# Fitting a nanobody to the helices and tail of a hemerythrin-like protein

How do you cover an oily patch that has charges around its rim and a loose stretch of chain running alongside? That is the problem posed by this bacterial hemerythrin-like domain-containing protein. The site combines helical leucines and valines, charged glutamates and arginines, and an N-terminal tail with exposed backbone groups.

The target sequence: MAIVAWNEAFVTGVVTIDQQHRQLFDILNRLHDKSLNAHSDRTDLQASLDRLDQYARFHFTEEERLMEAGRYPDLELHRQSHERFRQKLAELKQLAEEGDLREAFAASLSFLLEFLVRHVQQEDRLYVPWVGRG

The starting binder, a 113-residue nanobody: QVQLVESGGGLVQPGRSLRLSCAASGYTKEILRNAWYRQAPGKQRELVASIIINGGTNYADSVKGRFTISRDNGKNTVYLQMNSLKPEDTAVYYCNVNFGGYWGQGTQVTVSS

A model of the two together, with the target as the first chain:
Amino acid sequence: MAIVAWNEAFVTGVVTIDQQHRQLFDILNRLHDKSLNAHSDRTDLQASLDRLDQYARFHFTEEERLMEAGRYPDLELHRQSHERFRQKLAELKQLAEEGDLREAFAASLSFLLEFLVRHVQQEDRLYVPWVGRG
Amino acid sequence: QVQLVESGGGLVQPGRSLRLSCAASGYTKEILRNAWYRQAPGKQRELVASIIINGGTNYADSVKGRFTISRDNGKNTVYLQMNSLKPEDTAVYYCNVNFGGYWGQGTQVTVSS
Repeated sequence: MAIVAWNEAFVTGVVTIDQQHRQLFDILNRLHDKSLNAHSDRTDLQASLDRLDQYARFHFTEEERLMEAGRYPDLELHRQSHERFRQKLAELKQLAEEGDLREAFAASLSFLLEFLVRHVQQEDRLYVPWVGRG
Repeated sequence: QVQLVESGGGLVQPGRSLRLSCAASGYTKEILRNAWYRQAPGKQRELVASIIINGGTNYADSVKGRFTISRDNGKNTVYLQMNSLKPEDTAVYYCNVNFGGYWGQGTQVTVSS
């Protein structure tokens, strides 16, 4: 069962970006399933965070390329949002290695929820009119 | 200290209704998601219903059309209206805020003829 289902509120209309955003939902849903499983361990959380990191490196590079090519005026603000994501992800990876496992799962899920609501749903819509103008 | 208090459970006959409430206190961050989970003896806790700040709702297939999640603006209270209750709905019901690690004692719902 999807814990945050893909819906029209998340659609940007840029096909490649929408496909990439759907992958983020899959990462979130799998992480949530692991958090409810009593047998999940530190390795399970670490693997999920590594996949999120790999996803983010690819996805942010693609978004910034599209925004730069389209001359989106707030590209630097958007890059700052991506940098804050990377910094928080590094903190979560450290928590996953050294901290309380239950706290690390909860913090990771809460972070992804905030990212979906703040960044994906709101910030990523702002550059859409500029995509392909360049 | 974040505290979640679930209430409204009870023993009811199949086909009847219950309304669960969850009061959250000590939570200072913006609430982006409210959810209800349930856990039957010997089973994993499962998501029943959720609502996110943009109004989007999601339901488990087994409760869709029978259960409704709602939120009282400004009171940090979430509700689960449970209609047409079935014996398989028997569980302890827990609320959750923002996927946080805070869980209350839950409220028991028992559906038995």

Residues are numbered sequentially along each chain, without an antibody numbering scheme. Every structure and outcome here comes from computation, with nothing measured in the lab. Each round applies one or two swaps to the best design so far, called the reference.

## Round 1: Gly100→Ser

Swapping Gly100→Ser in the binder's CDR3 loop has a positive predicted effect. Both residues only graze target Ala106 and Ser110, although binder framework residue Leu47 now reaches target His32. Serine is less flexible than glycine and may steady the loop, but the local contacts offer no explanation. Ser100 joins the reference.

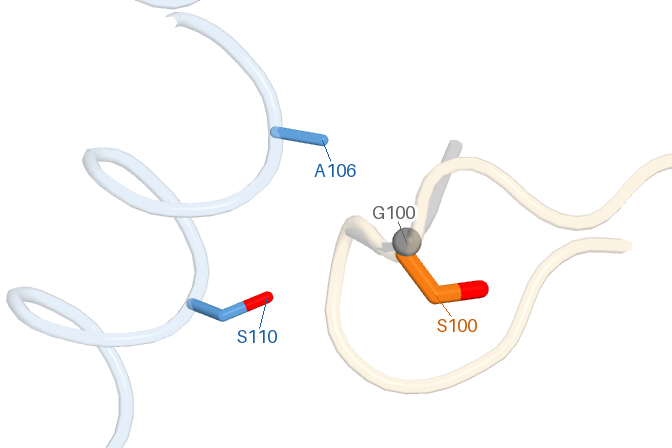
Gly100→Ser beside target Ala106 and Ser110, with the old side chain gray, the new one orange and target residues blue. Each close-up shows one of several predicted models, with close polar atoms joined by dashes; the discussion ignores those that don't recur across predictions.

## Round 2: Ile52→Leu

With Ile52→Leu in CDR2, the design ranks about the same. Leucine keeps isoleucine's contact with target Phe10 and adds Val4. Binder Arg33 gains a hydrogen bond to the backbone of target Ile3, while binder Leu47 leaves target His32. Either hydrophobic shape seems acceptable, and Ile52 stays.

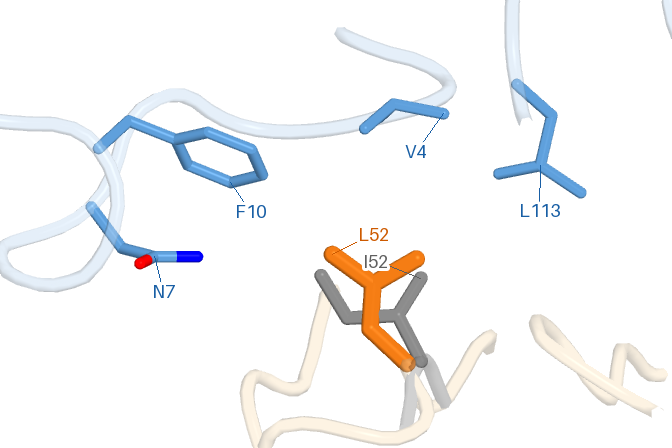
Ile52→Leu near target Val4, Asn7, Phe10 and Leu113.

## Round 3: Asn58→Met and Gly101→Phe

Together, Asn58→Met in CDR2 and Gly101→Phe in CDR3 make the nanobody more likely to bind, by the model. Asn58 touches target Ala5 and hydrogen-bonds to the backbone of Ala2; methionine gives up that bond and lies against both alanines. Where Gly101 only brushes target Ala106, phenylalanine reaches Arg102 and Glu103.

Extra buried surface may outweigh the lost bond and a lost contact between binder Leu47 and target His32, but neither swap can claim the credit alone. Both carry forward.

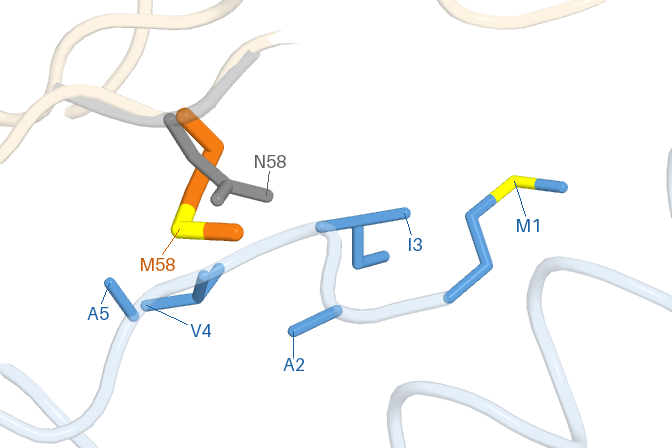
Asn58→Met alongside the target's tail, Met1 through Ala5.

## Round 4: Glu30→Asp

The CDR1 swap Glu30→Asp is predicted to be harmless. Aspartate is one carbon shorter but still forms the salt bridge to target Arg118, so the pairing appears to tolerate either length. Binder Ile52 loses touch with target Phe10, and the reference keeps Glu30.

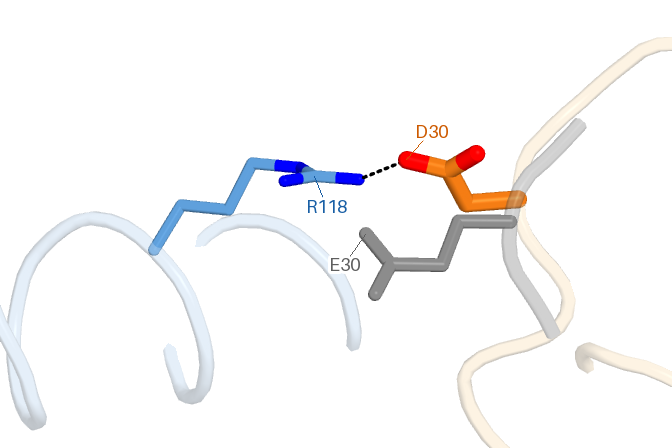
Glu30→Asp opposite target Arg118.

## Round 5: Ser100→Lys

Ser100→Lys in CDR3 ranks far worse. Serine sits lightly against target Ala106, whereas lysine finds no lasting partner. The damage spreads, with binder Leu32, Asn98 and Phe101 losing target Val117, Leu113 and Arg102, respectively. A long, charged side chain probably disturbs the seating of a loop that accommodates glycine or serine. Ser100 remains.

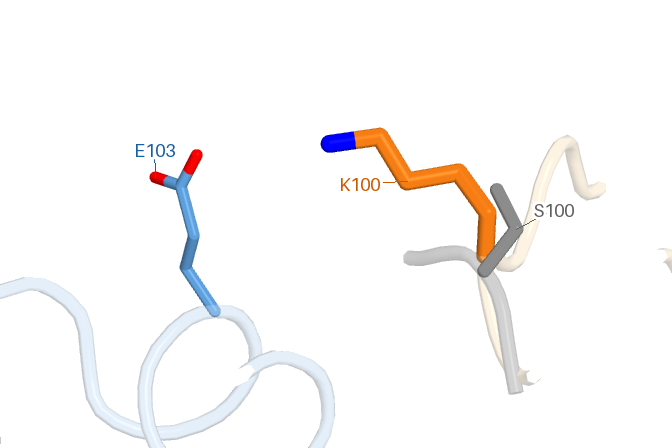
Ser100→Lys with target Glu103.

## Round 6: Asn54→Tyr and Asn98→Ile

Combining Asn54→Tyr in CDR2 with Asn98→Ile in CDR3 has a strongly negative predicted effect. Tyr54 trades asparagine's hydrogen bond to target Gln121 for packing against Val117 and Gln121. Ile98 rests on target Ser110 but lacks Asn98's backbone hydrogen bond to it, as well as its contact with Leu113.

Binder Leu32 also lets go of target Leu113 and Val117, while binder Ile52 shifts from target Phe10 to Leu113. Disrupted hydrophobic packing is a plausible cause, though either swap could be responsible. Both are dropped.

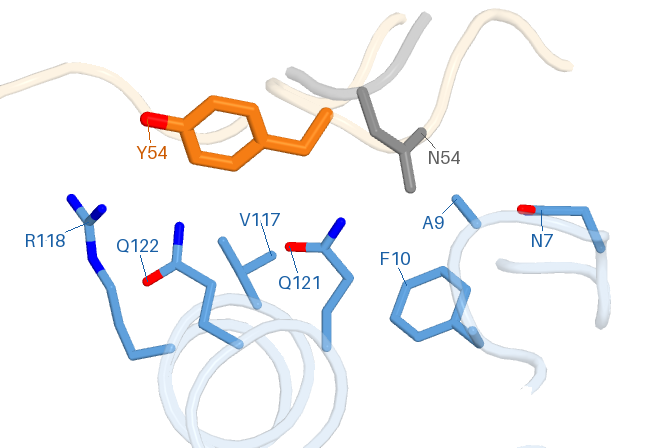
Asn54→Tyr among target Asn7, Ala9, Phe10, Val117, Arg118, Gln121 and Gln122.

## Round 7: Arg33→Leu

Arg33→Leu in CDR1 is predicted to be helpful. Arginine leans on target Leu113; leucine keeps that contact and adds Ile3 and Val4, spanning helix and tail. These three hydrophobic neighbors presumably suit leucine better than a charge that is costly to pull out of water.

Binder Leu47 regains target His32, and binder Ser50 settles against target Ile3. The gain comes even though binder Ile52 leaves target Phe10 and binder Asn98 loses its bond to target Ser110. Leu33 enters the reference.

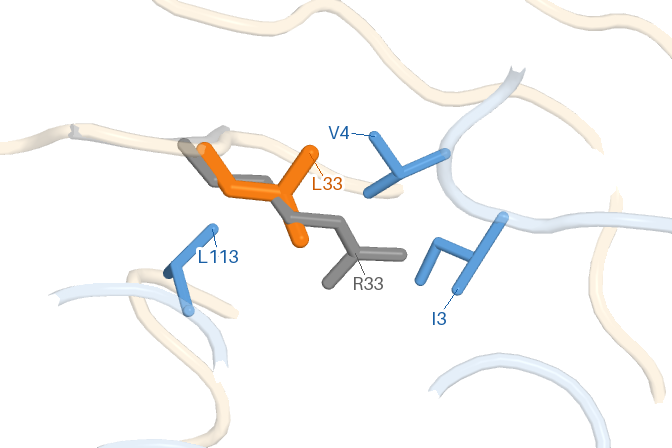
Arg33→Leu beside target Ile3, Val4 and Leu113.

## Round 8: Phe101→Leu

The ranking holds steady with Phe101→Leu in CDR3. Leucine meets the same target residues as phenylalanine, Arg102, Glu103 and Ala106, so an aromatic ring seems unnecessary. Binder Asn54 gains a hydrogen bond to target Gln121 without a net benefit. Phe101 stays.

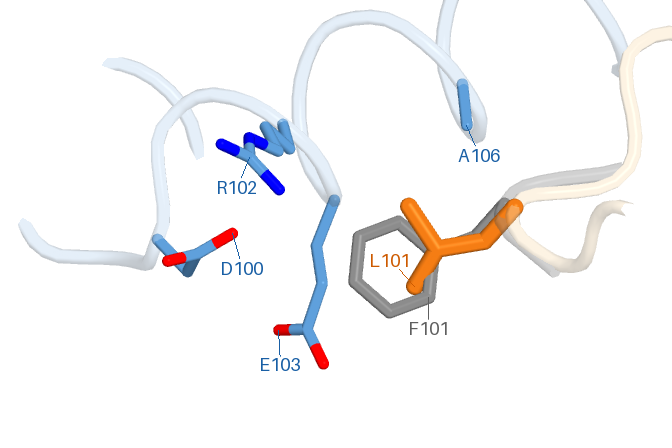
Phe101→Leu near target Asp100, Arg102, Glu103 and Ala106.

## Round 9: Ser50→Arg and Asn54→Tyr

The CDR2 pair Ser50→Arg and Asn54→Tyr has a neutral predicted effect. Like serine, Arg50 touches target Ile3 and hydrogen-bonds to its backbone. Asn54 in this reference rests on target Ala9, while Tyr54 also covers Phe10, Val117 and Gln121 and forms hydrogen bonds with Asn7 and Gln122. Losses along the tail may offset this, as binder Leu33 and Ile52 leave target Val4 and binder Met58 leaves target Ala5.

Neither swap is kept. The tolerance of Tyr54 here casts suspicion on Ile98 in round 6, although the differing backgrounds prevent a firm verdict.

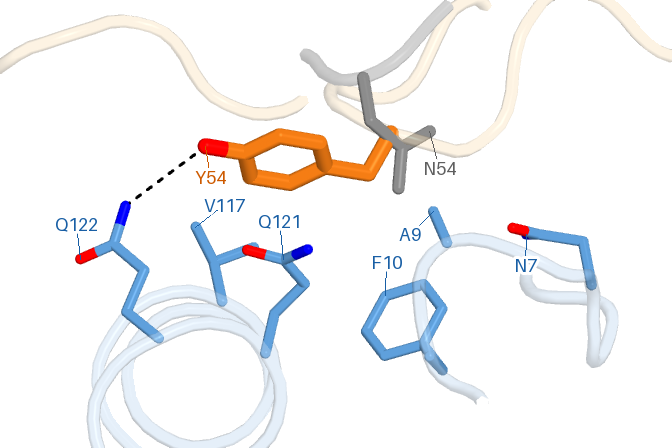
Asn54→Tyr with target Asn7, Ala9, Phe10, Val117, Gln121 and Gln122.

## Round 10: Phe101→Asn

By the model, Phe101→Asn leaves the nanobody about as likely to bind. The small, polar asparagine only skims target Arg102, Glu103 and Ala106, all of which phenylalanine lies against. Close packing at this rim apparently contributes little. The reference is unchanged.

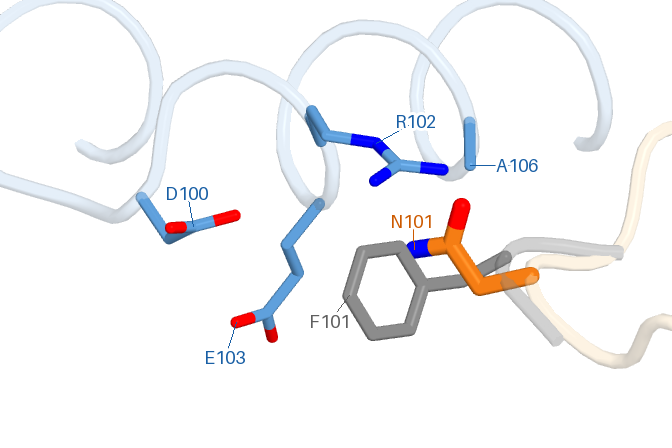
Phe101→Asn near target Asp100, Arg102, Glu103 and Ala106.

## Round 11: Glu30→Asp

On the reference that now carries Leu33, Glu30→Asp again ranks about the same. The salt bridge to target Arg118 survives and the rest of the interface holds. Since both variants are acidic, neither reveals what the charge itself is worth. Glu30 is retained.

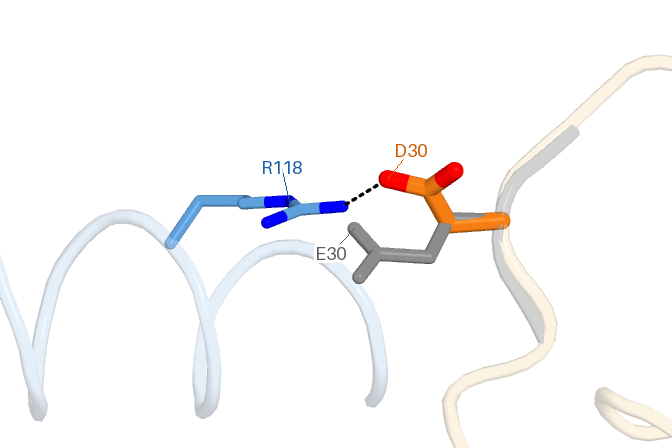
Glu30→Asp facing target Arg118.

## Round 12: Tyr59→Phe

Tyr59→Phe in CDR2 is predicted to be harmless. With or without its hydroxyl, the ring makes only glancing contact with target Met1. Binder Asn54 picks up hydrogen bonds to target Asn7 and Gln121, but these bring no overall gain, and Tyr59 stays.

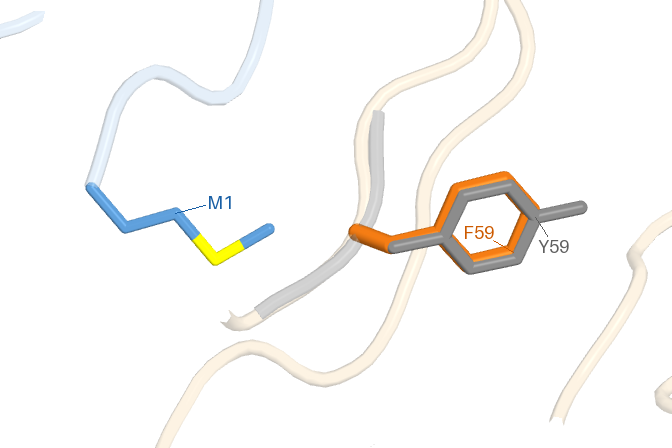
Tyr59→Phe next to target Met1.

## Round 13: Phe99→Ile

The predicted effect of Phe99→Ile in CDR3 is neutral. Phenylalanine nestles among target Ile3, His32, Leu109, Ser110 and Leu113. Isoleucine loses His32 but keeps the three hydrophobic partners, and the binder backbone at both 98 and 99 now hydrogen-bonds to target Ser110. Those bonds may compensate for the smaller side chain. Phe99 remains.

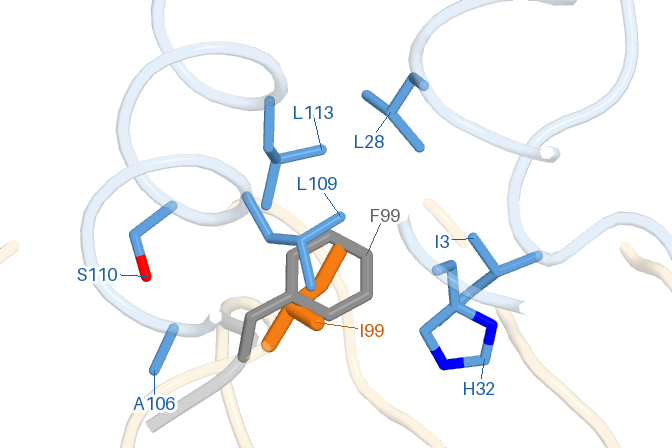
Phe99→Ile among target Ile3, Leu28, His32, Ala106, Leu109, Ser110 and Leu113.

## Round 14: Phe99→Leu and Phe101→Gly

With both Phe99→Leu and Phe101→Gly in CDR3, the design ranks level with the reference. Leu99 behaves much like isoleucine, giving up target His32 while holding Ile3, Leu109 and Leu113 and bonding to Ser110 through its backbone. Gly101 abandons target Arg102 and Glu103 and just brushes Ala106.

The dispensable ring at 101 hints that Met58 mattered more in round 3, though that swap is never tested alone. Neither change carries forward.

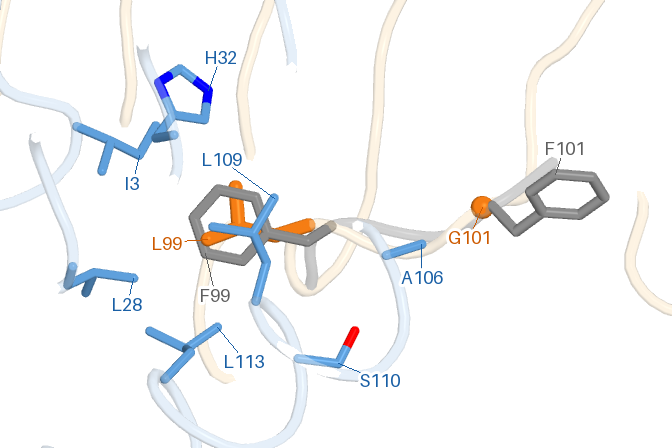
Phe99→Leu and Phe101→Gly, with target Ile3, Leu28, His32, Ala106, Leu109, Ser110 and Leu113.

## Round 15: Tyr59→Trp

Tyr59→Trp in CDR2 leaves the ranking essentially unchanged. The larger ring, like tyrosine's, scarcely meets target Met1, suggesting that this position is too peripheral for added bulk to help. Tyr59 stays.

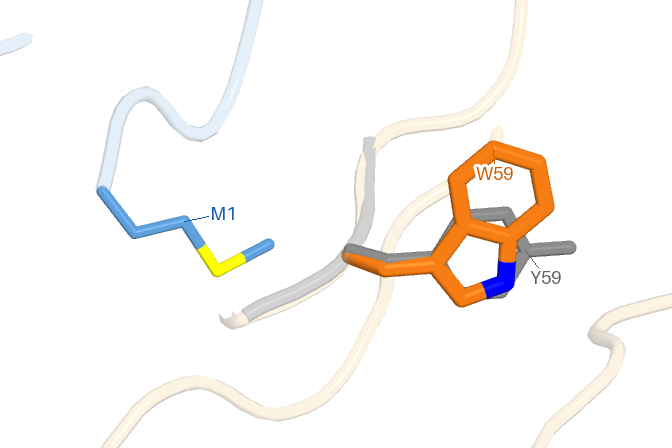
Tyr59→Trp next to target Met1.

## The resulting nanobody

The best design overall is the one from round 7, carrying Arg33→Leu, Asn58→Met, Gly100→Ser and Gly101→Phe. It ranks far better than the start, and its interface is predicted with confidence.

Its sequence: QVQLVESGGGLVQPGRSLRLSCAASGYTKEILLNAWYRQAPGKQRELVASIIINGGTMYADSVKGRFTISRDNGKNTVYLQMNSLKPEDTAVYYCNVNFSFYWGQGTQVTVSS

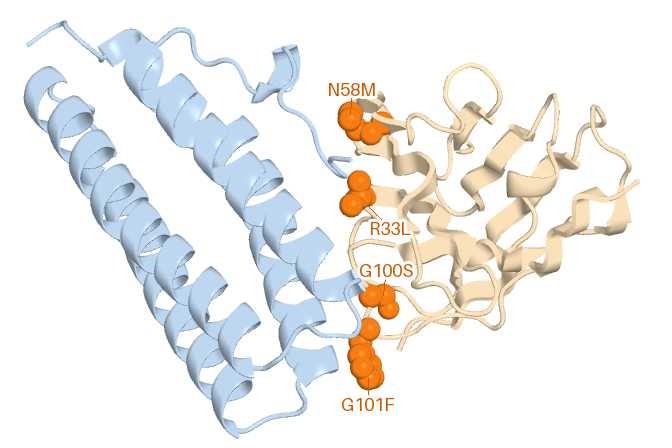
The final complex, with the target pale blue, the binder pale orange and the side chains that differ from the start as orange spheres.

## What this target wants

The predictions favor hydrophobic coverage linking the target's helices to its tail. On the binder, that means leucine at 33 against target Ile3, Val4 and Leu113, and phenylalanine, isoleucine or leucine at 99 against target Ile3, Leu109 and Leu113. Methionine at 58 appears to suit the tail's alanines. Binder Leu32, Tyr37 and Leu47 extend the coverage, though none is varied here.

Around the edge, either acid at binder position 30 pairs with target Arg118, and Ser50 bonds to the tail's backbone. Position 101 accepts varied side chains, and 59 accepts each aromatic ring tried.

The predictions favor keeping position 100 small, preferably serine. They argue against lysine there, arginine at 33, and the combination of Tyr54 with Ile98. Both large setbacks pull binder Leu32 away from target Val117 and loosen the hold on Leu113, so that helical patch looks worth protecting ahead of any extra contacts at the rim.